Biochemist: A lysine at the tail of the bacterial protein TdcF stands out, held by a nanobody through both its side chain and its backbone.

The target, TdcF, is: MGEKLDITEQTKKCFAHLQNVMDETELTFDDLVKVNVYLTSMQHFKAMNAVYEQAFAAPYPARTCVAVLELPLDADVEIECIAKKS

The starting nanobody is: EVQLVESGGGLVQPGGSLRLSCAASGFTFSSYYIGWFRQAPGQEREFVALIDWSGDDTDYSDSAKGRFTISRDNAKNTVYLQMNSLKPEDTGVYFCAASEYITVTPRGLELQYWGQGTQVTVSS

Folding the sequences together gives this model.
Amino acid sequence: MGEKLDITEQTKKCFAHLQNVMDETELTFDDLVKVNVYLTSMQHFKAMNAVYEQAFAAPYPARTCVAVLELPLDADVEIECIAKKS
Amino acid sequence: EVQLVESGGGLVQPGGSLRLSCAASGFTFSSYYIGWFRQAPGQEREFVALIDWSGDDTDYSDSAKGRFTISRDNAKNTVYLQMNSLKPEDTGVYFCAASEYITVTPRGLELQYWGQGTQVTVSS
């Protein structure tokens, strides 16, 4: 018990949480114009990006992806977004 | 300075109606989303309705659909929430909020500006 989710699963959970929040307003991933991705190491980028690419289709939102020292709750991936309906 | 002022709250019987107003100033009203949120005592603030800058695109929470209508009058810088068929569970403080864009976080939607709220009480 207590095994930490790998980067792939953490990233999937990030998108699932965002989807749950967006469902209240019928926002979809096509409405996203900016995505901020925070990692605890750029070693996580490839695994994160493999999941990320499946969540979006062209035209893609602008993206910032950076490494930070720590994230809350011992997470390795955190994602937040800015949306605007067309 | 940005200001949002809600009005129209009050006490109403179950099955009744109220019309809330949100008067906005200090920004270019026609370029902002405007939304209504509510908070009952001891509960988290919850989404009720959202309208885009044109008035063409509206969204409602599941509890509001079919009973509430959001509308805007850009000439008067005012947004309305028509609440029909009110129920005791609609009781709470209703906040108007405005934003150029919607920030989506794991904790919820974030909008840039908020009013002070107006009390709506539904009871016999």
């Amino acid at each position: 018990m207590g095994e930490k989710l790998d980067i792939t699963e953490q990233t999937k959970k990030c998108f699932a949480h965002l989807q749950n929040v967006m469902d209240e307003t019928e926002l979809t991933f096509d409405d996203l114009v900016k995505v901020n991705v925070y990692l605890t190491s750029m070693q996580h980028f490839k695994a994160m990006n493999a999941v990320y690419e499946q969540a979006f289709a062209a035209p893609y939102p602008a993206r910032t992806c950076v490494a930070v020292l720590e994230l809350p709750l011992d997470a390795d991936v955190e994602i937040e977004c800015i949306a605007k309906k067309s | 300075e940005v200001q949002l002022v809600e009005s129209g709250g009050g006490l109403v019987q179950p099955g009744g109606s109220l019309r809330l107003s949100c008067a906005a100033s200090g920004f270019t009203f026609s370029s902002y989303y405007i939304g209504w949120f509510r908070q009952a005592p001891g509960q988290e603030r919850e989404f009720v309705a959202l309208i885009d800058w044109s008035g063409d695109d509206t969204d409602y929470s599941d509890s509001a659909k079919g009973r509430f209508t959001i509308s805007r009058d850009n000439a008067k810088n005012t947004v309305y929430l028509q609440m029909n068929s009110l129920k005791p569970e609609d009781t709470g403080v209703y906040f108007c909020a405005a934003s150029e864009y919607i920030t989506v976080t794991p904790r919820g939607l974030e909008l840039q500006y908020w009013g002070q709220g107006t009390q709506v009480t539904v009871s016999s």

How do they meet?

Structural biologist: Every structure and binding outcome here is computed, not measured. That lysine, target K85, forms salt bridges with binder D57 and D59. The binder's CDR3 loop makes backbone hydrogen bonds to target strand residues C81 and A83, and covers V21, M22 and T25 on a target helix. Each mutant is compared with the template, the best design so far.

Biochemist: What does T105W do in CDR3?

Structural biologist: It is predicted to weaken binding. Threonine only grazes target L18, V21 and E80, and the tryptophan mutant cannot be placed reliably, so its contacts offer no explanation.

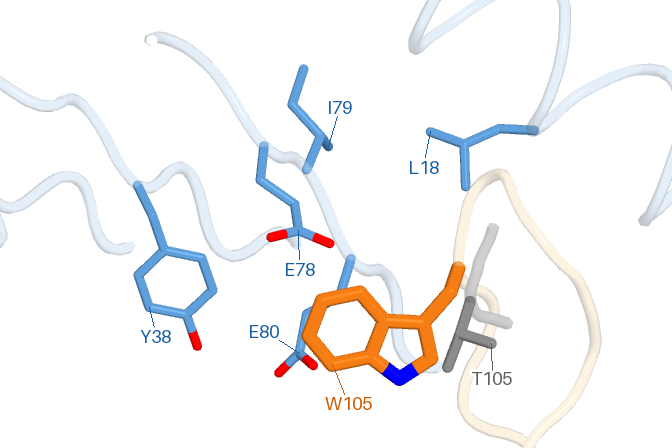
T105W near target L18, Y38, E78 and E80, with the old side chain gray, the new one orange and target residues blue. Only one of the repeated predictions is pictured each time, with dashes for its possible hydrogen bonds; the text follows the consensus of the predictions, so the two can differ.

Biochemist: And its neighbor, V104H?

Structural biologist: Predicted affinity falls. Valine rests against target V21 and M22 while its backbone bonds to C81. The mutant's pose is uncertain, but a polar ring plausibly suits this greasy patch poorly.

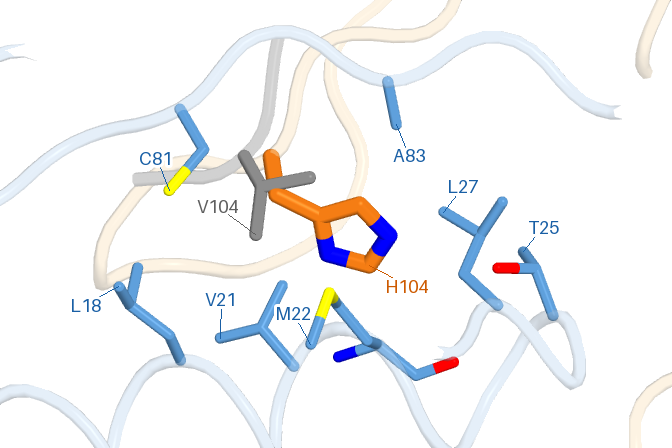
V104H laid onto the earlier design's pose, with target L18, V21, M22 and C81.

Biochemist: What about I102L, in the same loop?

Structural biologist: It is predicted to strengthen binding and becomes the template. Like isoleucine, leucine touches target L27 and makes a backbone hydrogen bond with A83. Elsewhere, binder L50 gains contact with target T25, so moving the side chain's branch may let the surfaces settle together better.

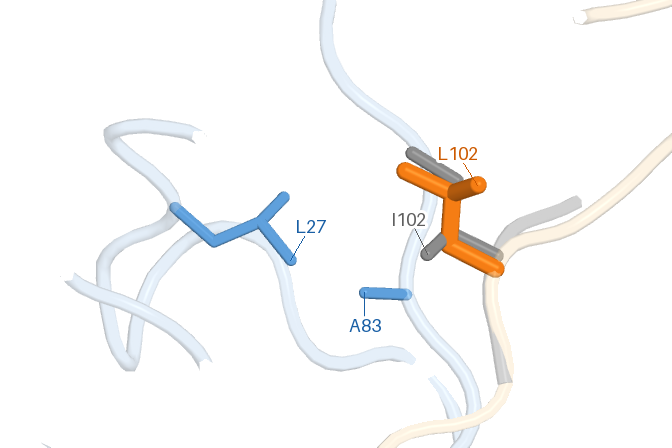
I102L beside target L27 and A83.

Biochemist: How does T105W fare on this template?

Structural biologist: Predicted affinity is about unchanged, so threonine stays. Its glancing contacts give way to a ring lying against target E78 and E80, while binder W53 meets target K84 and binder P106 meets target L18. The added contact brings no evident benefit.

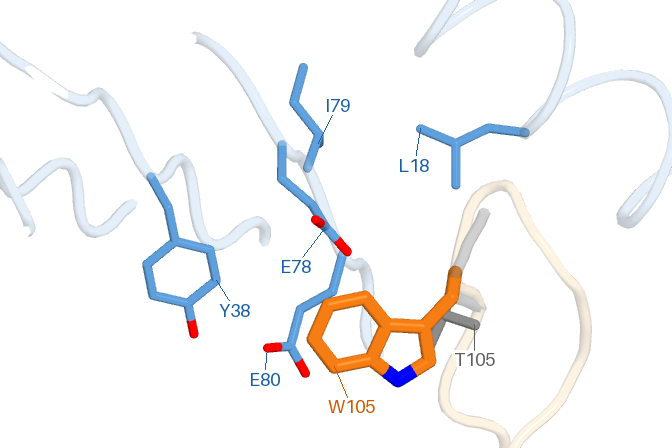
T105W with target L18, Y38, E78 and E80.

Biochemist: What happens with Y33D in CDR1?

Structural biologist: The mutant is predicted to bind more weakly. Tyrosine hydrogen-bonds to the backbone of target K85, whereas the short aspartate hardly reaches that residue. Binder E100 gains a backbone hydrogen bond with target K84, and binder L102 touches K85, but these apparently do not compensate.

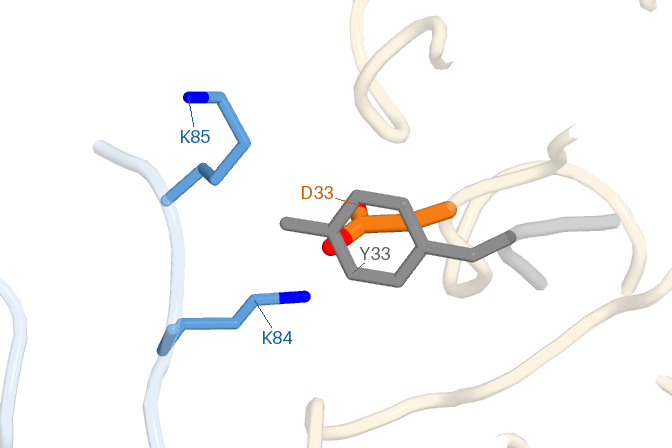
Y33D beside target K84 and K85.

Biochemist: And Y101I, back in CDR3?

Structural biologist: Predicted affinity falls sharply. Tyrosine lies against target I82, and with isoleucine no dependable pose emerges. I infer that a broad ring offers something there that hydrophobicity alone does not.

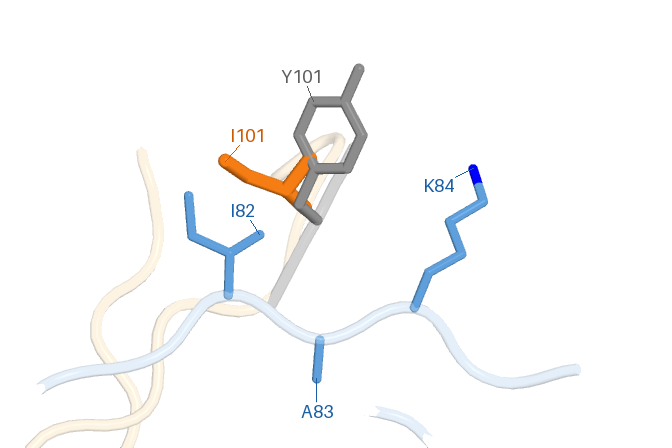
Y101I with target I82, A83 and K84.

Biochemist: What does Y33E give?

Structural biologist: Its predicted effect is negative. Glutamate is long enough to lean on target K85, but tyrosine's hydrogen bond to the backbone is gone. An opposite charge near the lysine seems an inadequate replacement.

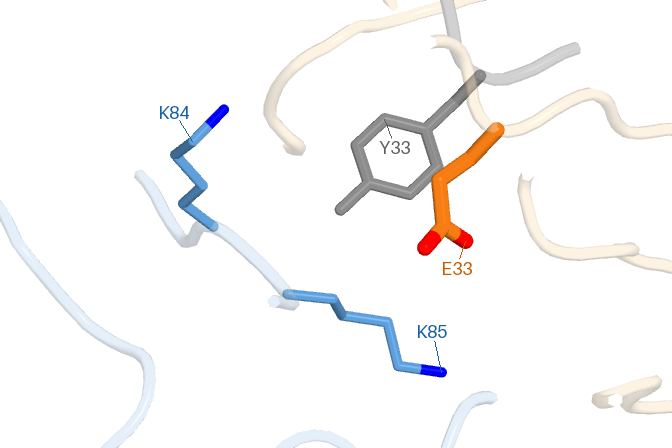
Y33E beside target K84 and K85.

Biochemist: How about V104L?

Structural biologist: It is about level by the score, and valine remains. Valine contacts target L18, V21 and M22, while leucine shifts to M22, L27 and C81, keeping the backbone bond to C81. That looks like an even exchange of hydrophobic contacts.

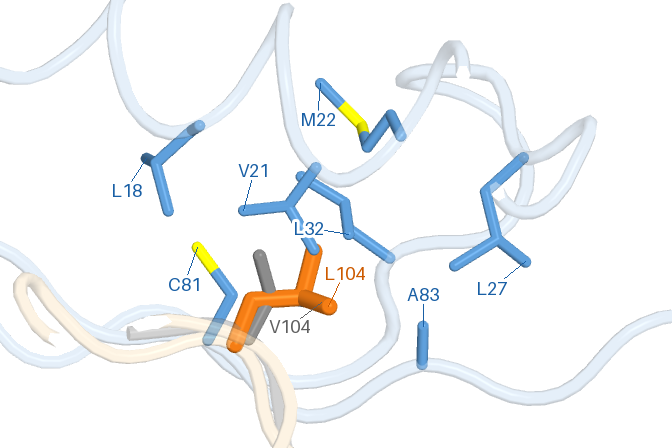
V104L among target L18, V21, M22, L27 and C81.

Biochemist: What does L50K do in CDR2?

Structural biologist: It is predicted to weaken binding greatly. Leucine sits against target T25, and the lysine mutant has no trustworthy placement. A positive charge near target L27 and K85 could be costly, though that is conjecture.

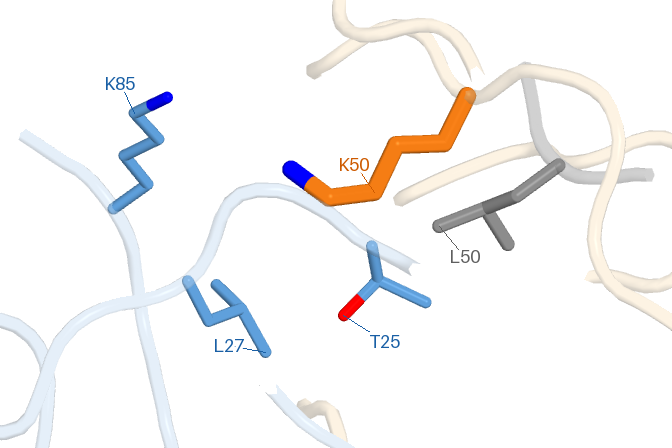
L50K with target T25, L27 and K85.

Biochemist: And W53E, also in CDR2?

Structural biologist: This mutant is predicted to bind more tightly, so W53E joins I102L in the template. Tryptophan has no persistent target contact in the preceding template, whereas glutamate forms a salt bridge with target K84. Binder E100 also gains a backbone hydrogen bond with that lysine. Charge pairing is the likely benefit.

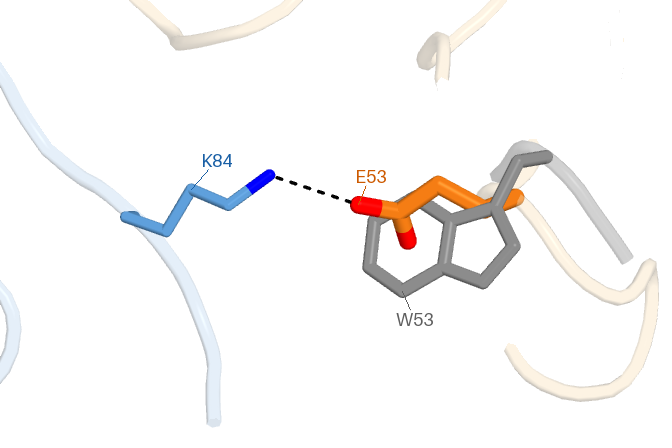
W53E beside target K84.

Biochemist: With E53 present, what does V104L do?

Structural biologist: Predicted affinity holds roughly steady, and the template keeps valine. Leucine again trades target L18 and V21 for L27 and C81. Binder D59, L102 and P106 gain packing against target E26, A83 and E78, respectively, while binder L109 loses target V21. These changes appear to cancel.

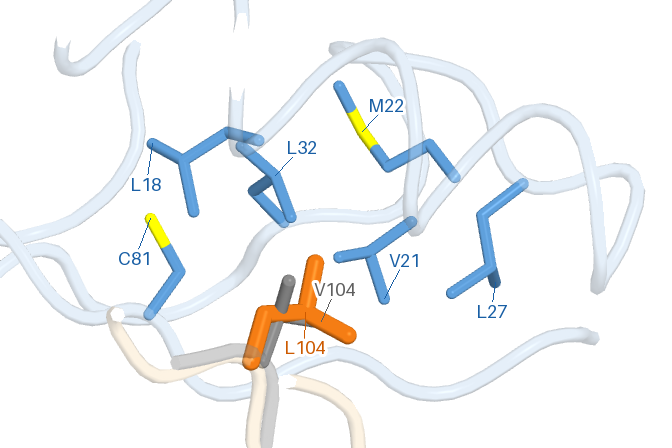
V104L among target L18, V21, M22, L27 and C81.

Biochemist: What about P106T in CDR3?

Structural biologist: Predicted affinity rises, and the substitution is carried forward. Proline only skims target L18, V21, E78 and I79, but threonine nestles against C14, H17 and L18 on the helix. Binder L109 also gains contact with target T25. Removing proline's backbone constraint may let the loop fit the helix more closely.

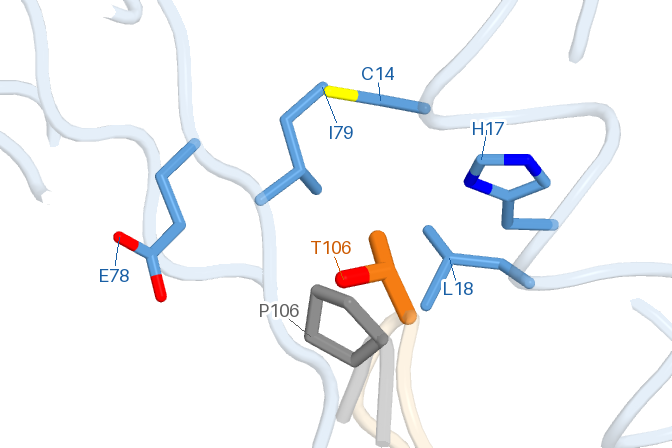
P106T with target C14, H17, L18, E78 and I79.

Biochemist: And T105W, now next to T106?

Structural biologist: It is far inferior by the score. In place of threonine's light contacts, tryptophan presses against target Y38, E78 and E80, and binder T103 also meets E80. Those contacts do not explain the drop. Since this substitution is unfavorable or neutral on earlier templates, its cost seems to depend on the surrounding loop.

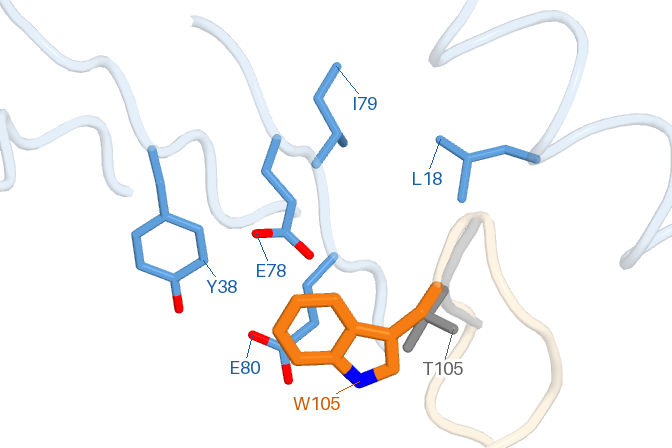
T105W near target L18, Y38, E78 and E80.

Biochemist: How does L102M compare?

Structural biologist: The mutant is predicted to bind much more weakly. Methionine keeps leucine's contact with target L27 and the backbone bond to A83, but binder L109 loses target V21 and T25. Side-chain shape here may therefore govern how the rest of CDR3 sits.

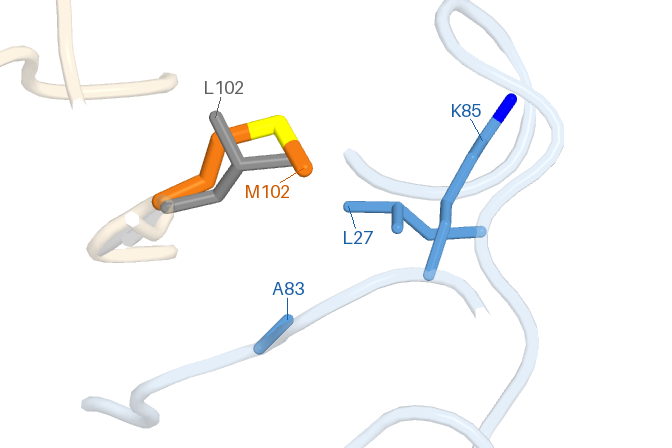
L102M with target L27, A83 and K85.

Biochemist: What does Y33Q do?

Structural biologist: It is predicted to weaken binding. The hydrogen bond to the backbone of target K85 disappears, and glutamine finds no lasting contact. Because neutral glutamine loses ground as the acids do, tyrosine's reach and rigid ring probably matter more than charge.

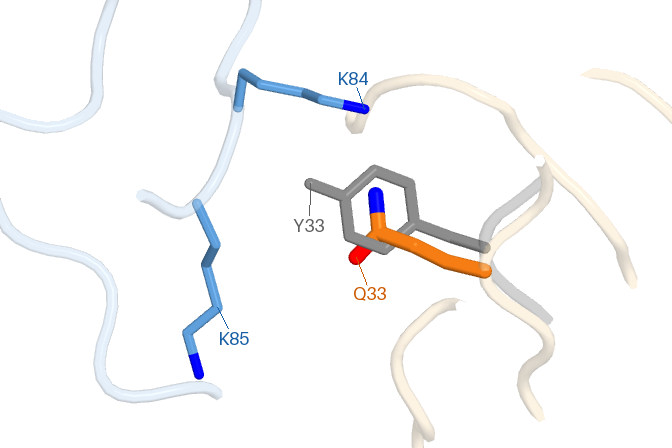
Y33Q beside target K84 and K85.

Biochemist: And D59S in CDR2?

Structural biologist: The predicted effect is about neutral, so aspartate stays. It touches target T25 and forms a salt bridge with K85, but lies near the like charge of E26. Serine contacts T25 and E26 and hydrogen-bonds to the T25 backbone, while binder L50 loses its hold on T25. The new bond and relief from repulsion may offset the losses.

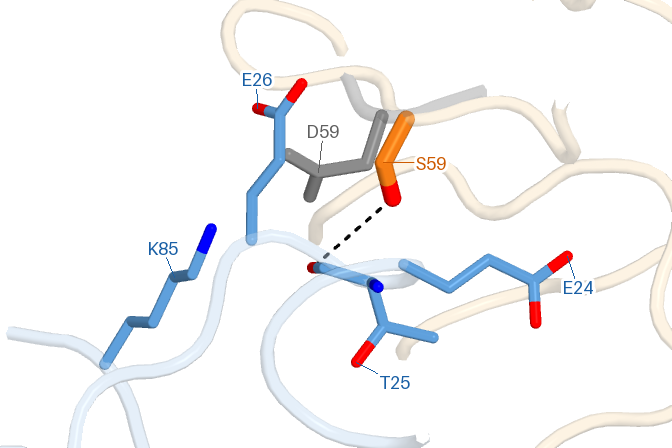
D59S among target E24, T25, E26 and K85.

Biochemist: Which design is best overall?

Structural biologist: I102L/W53E/P106T, which is far superior to the start by the score, although its modelled interface is only moderately confident.

Its sequence is: EVQLVESGGGLVQPGGSLRLSCAASGFTFSSYYIGWFRQAPGQEREFVALIDESGDDTDYSDSAKGRFTISRDNAKNTVYLQMNSLKPEDTGVYFCAASEYLTVTTRGLELQYWGQGTQVTVSS

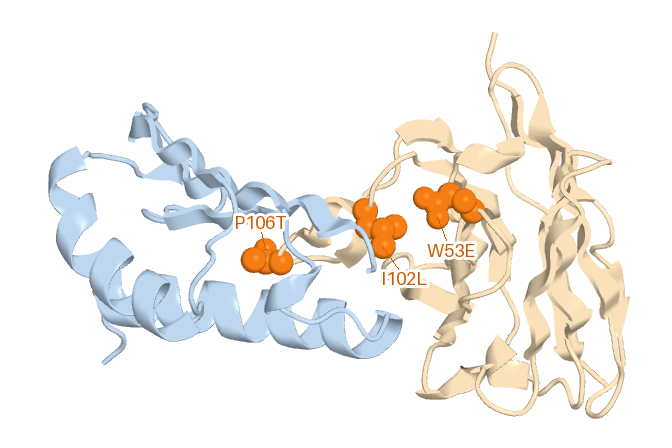
The whole complex, with the target pale blue, the binder pale orange and the side chains of I102L/W53E/P106T as orange spheres.

Biochemist: So what does this target want from a binder?

Structural biologist: The predictions favor a CDR3 whose backbone pairs with target A83 and C81 through binder positions 102 and 104. Leucine is preferred to isoleucine or methionine at 102, and either valine or leucine serves at 104. Tyrosine at 101 covers target I82, and threonine at 106 fits the helix. Binder L50, F47 and L109 lie further along that helix around target T25, though the last two are never varied.

At the target's lysines, the predictions favor glutamate at binder 53 for K84 and tyrosine at 33 for the K85 backbone. Binder D57 pairs with the K85 charge, while 59 accepts aspartate or serine. They argue against tryptophan at 105, histidine at 104, isoleucine at 101, lysine at 50, and acids or glutamine at 33. Shape and well-placed charge appear to count for more than added bulk.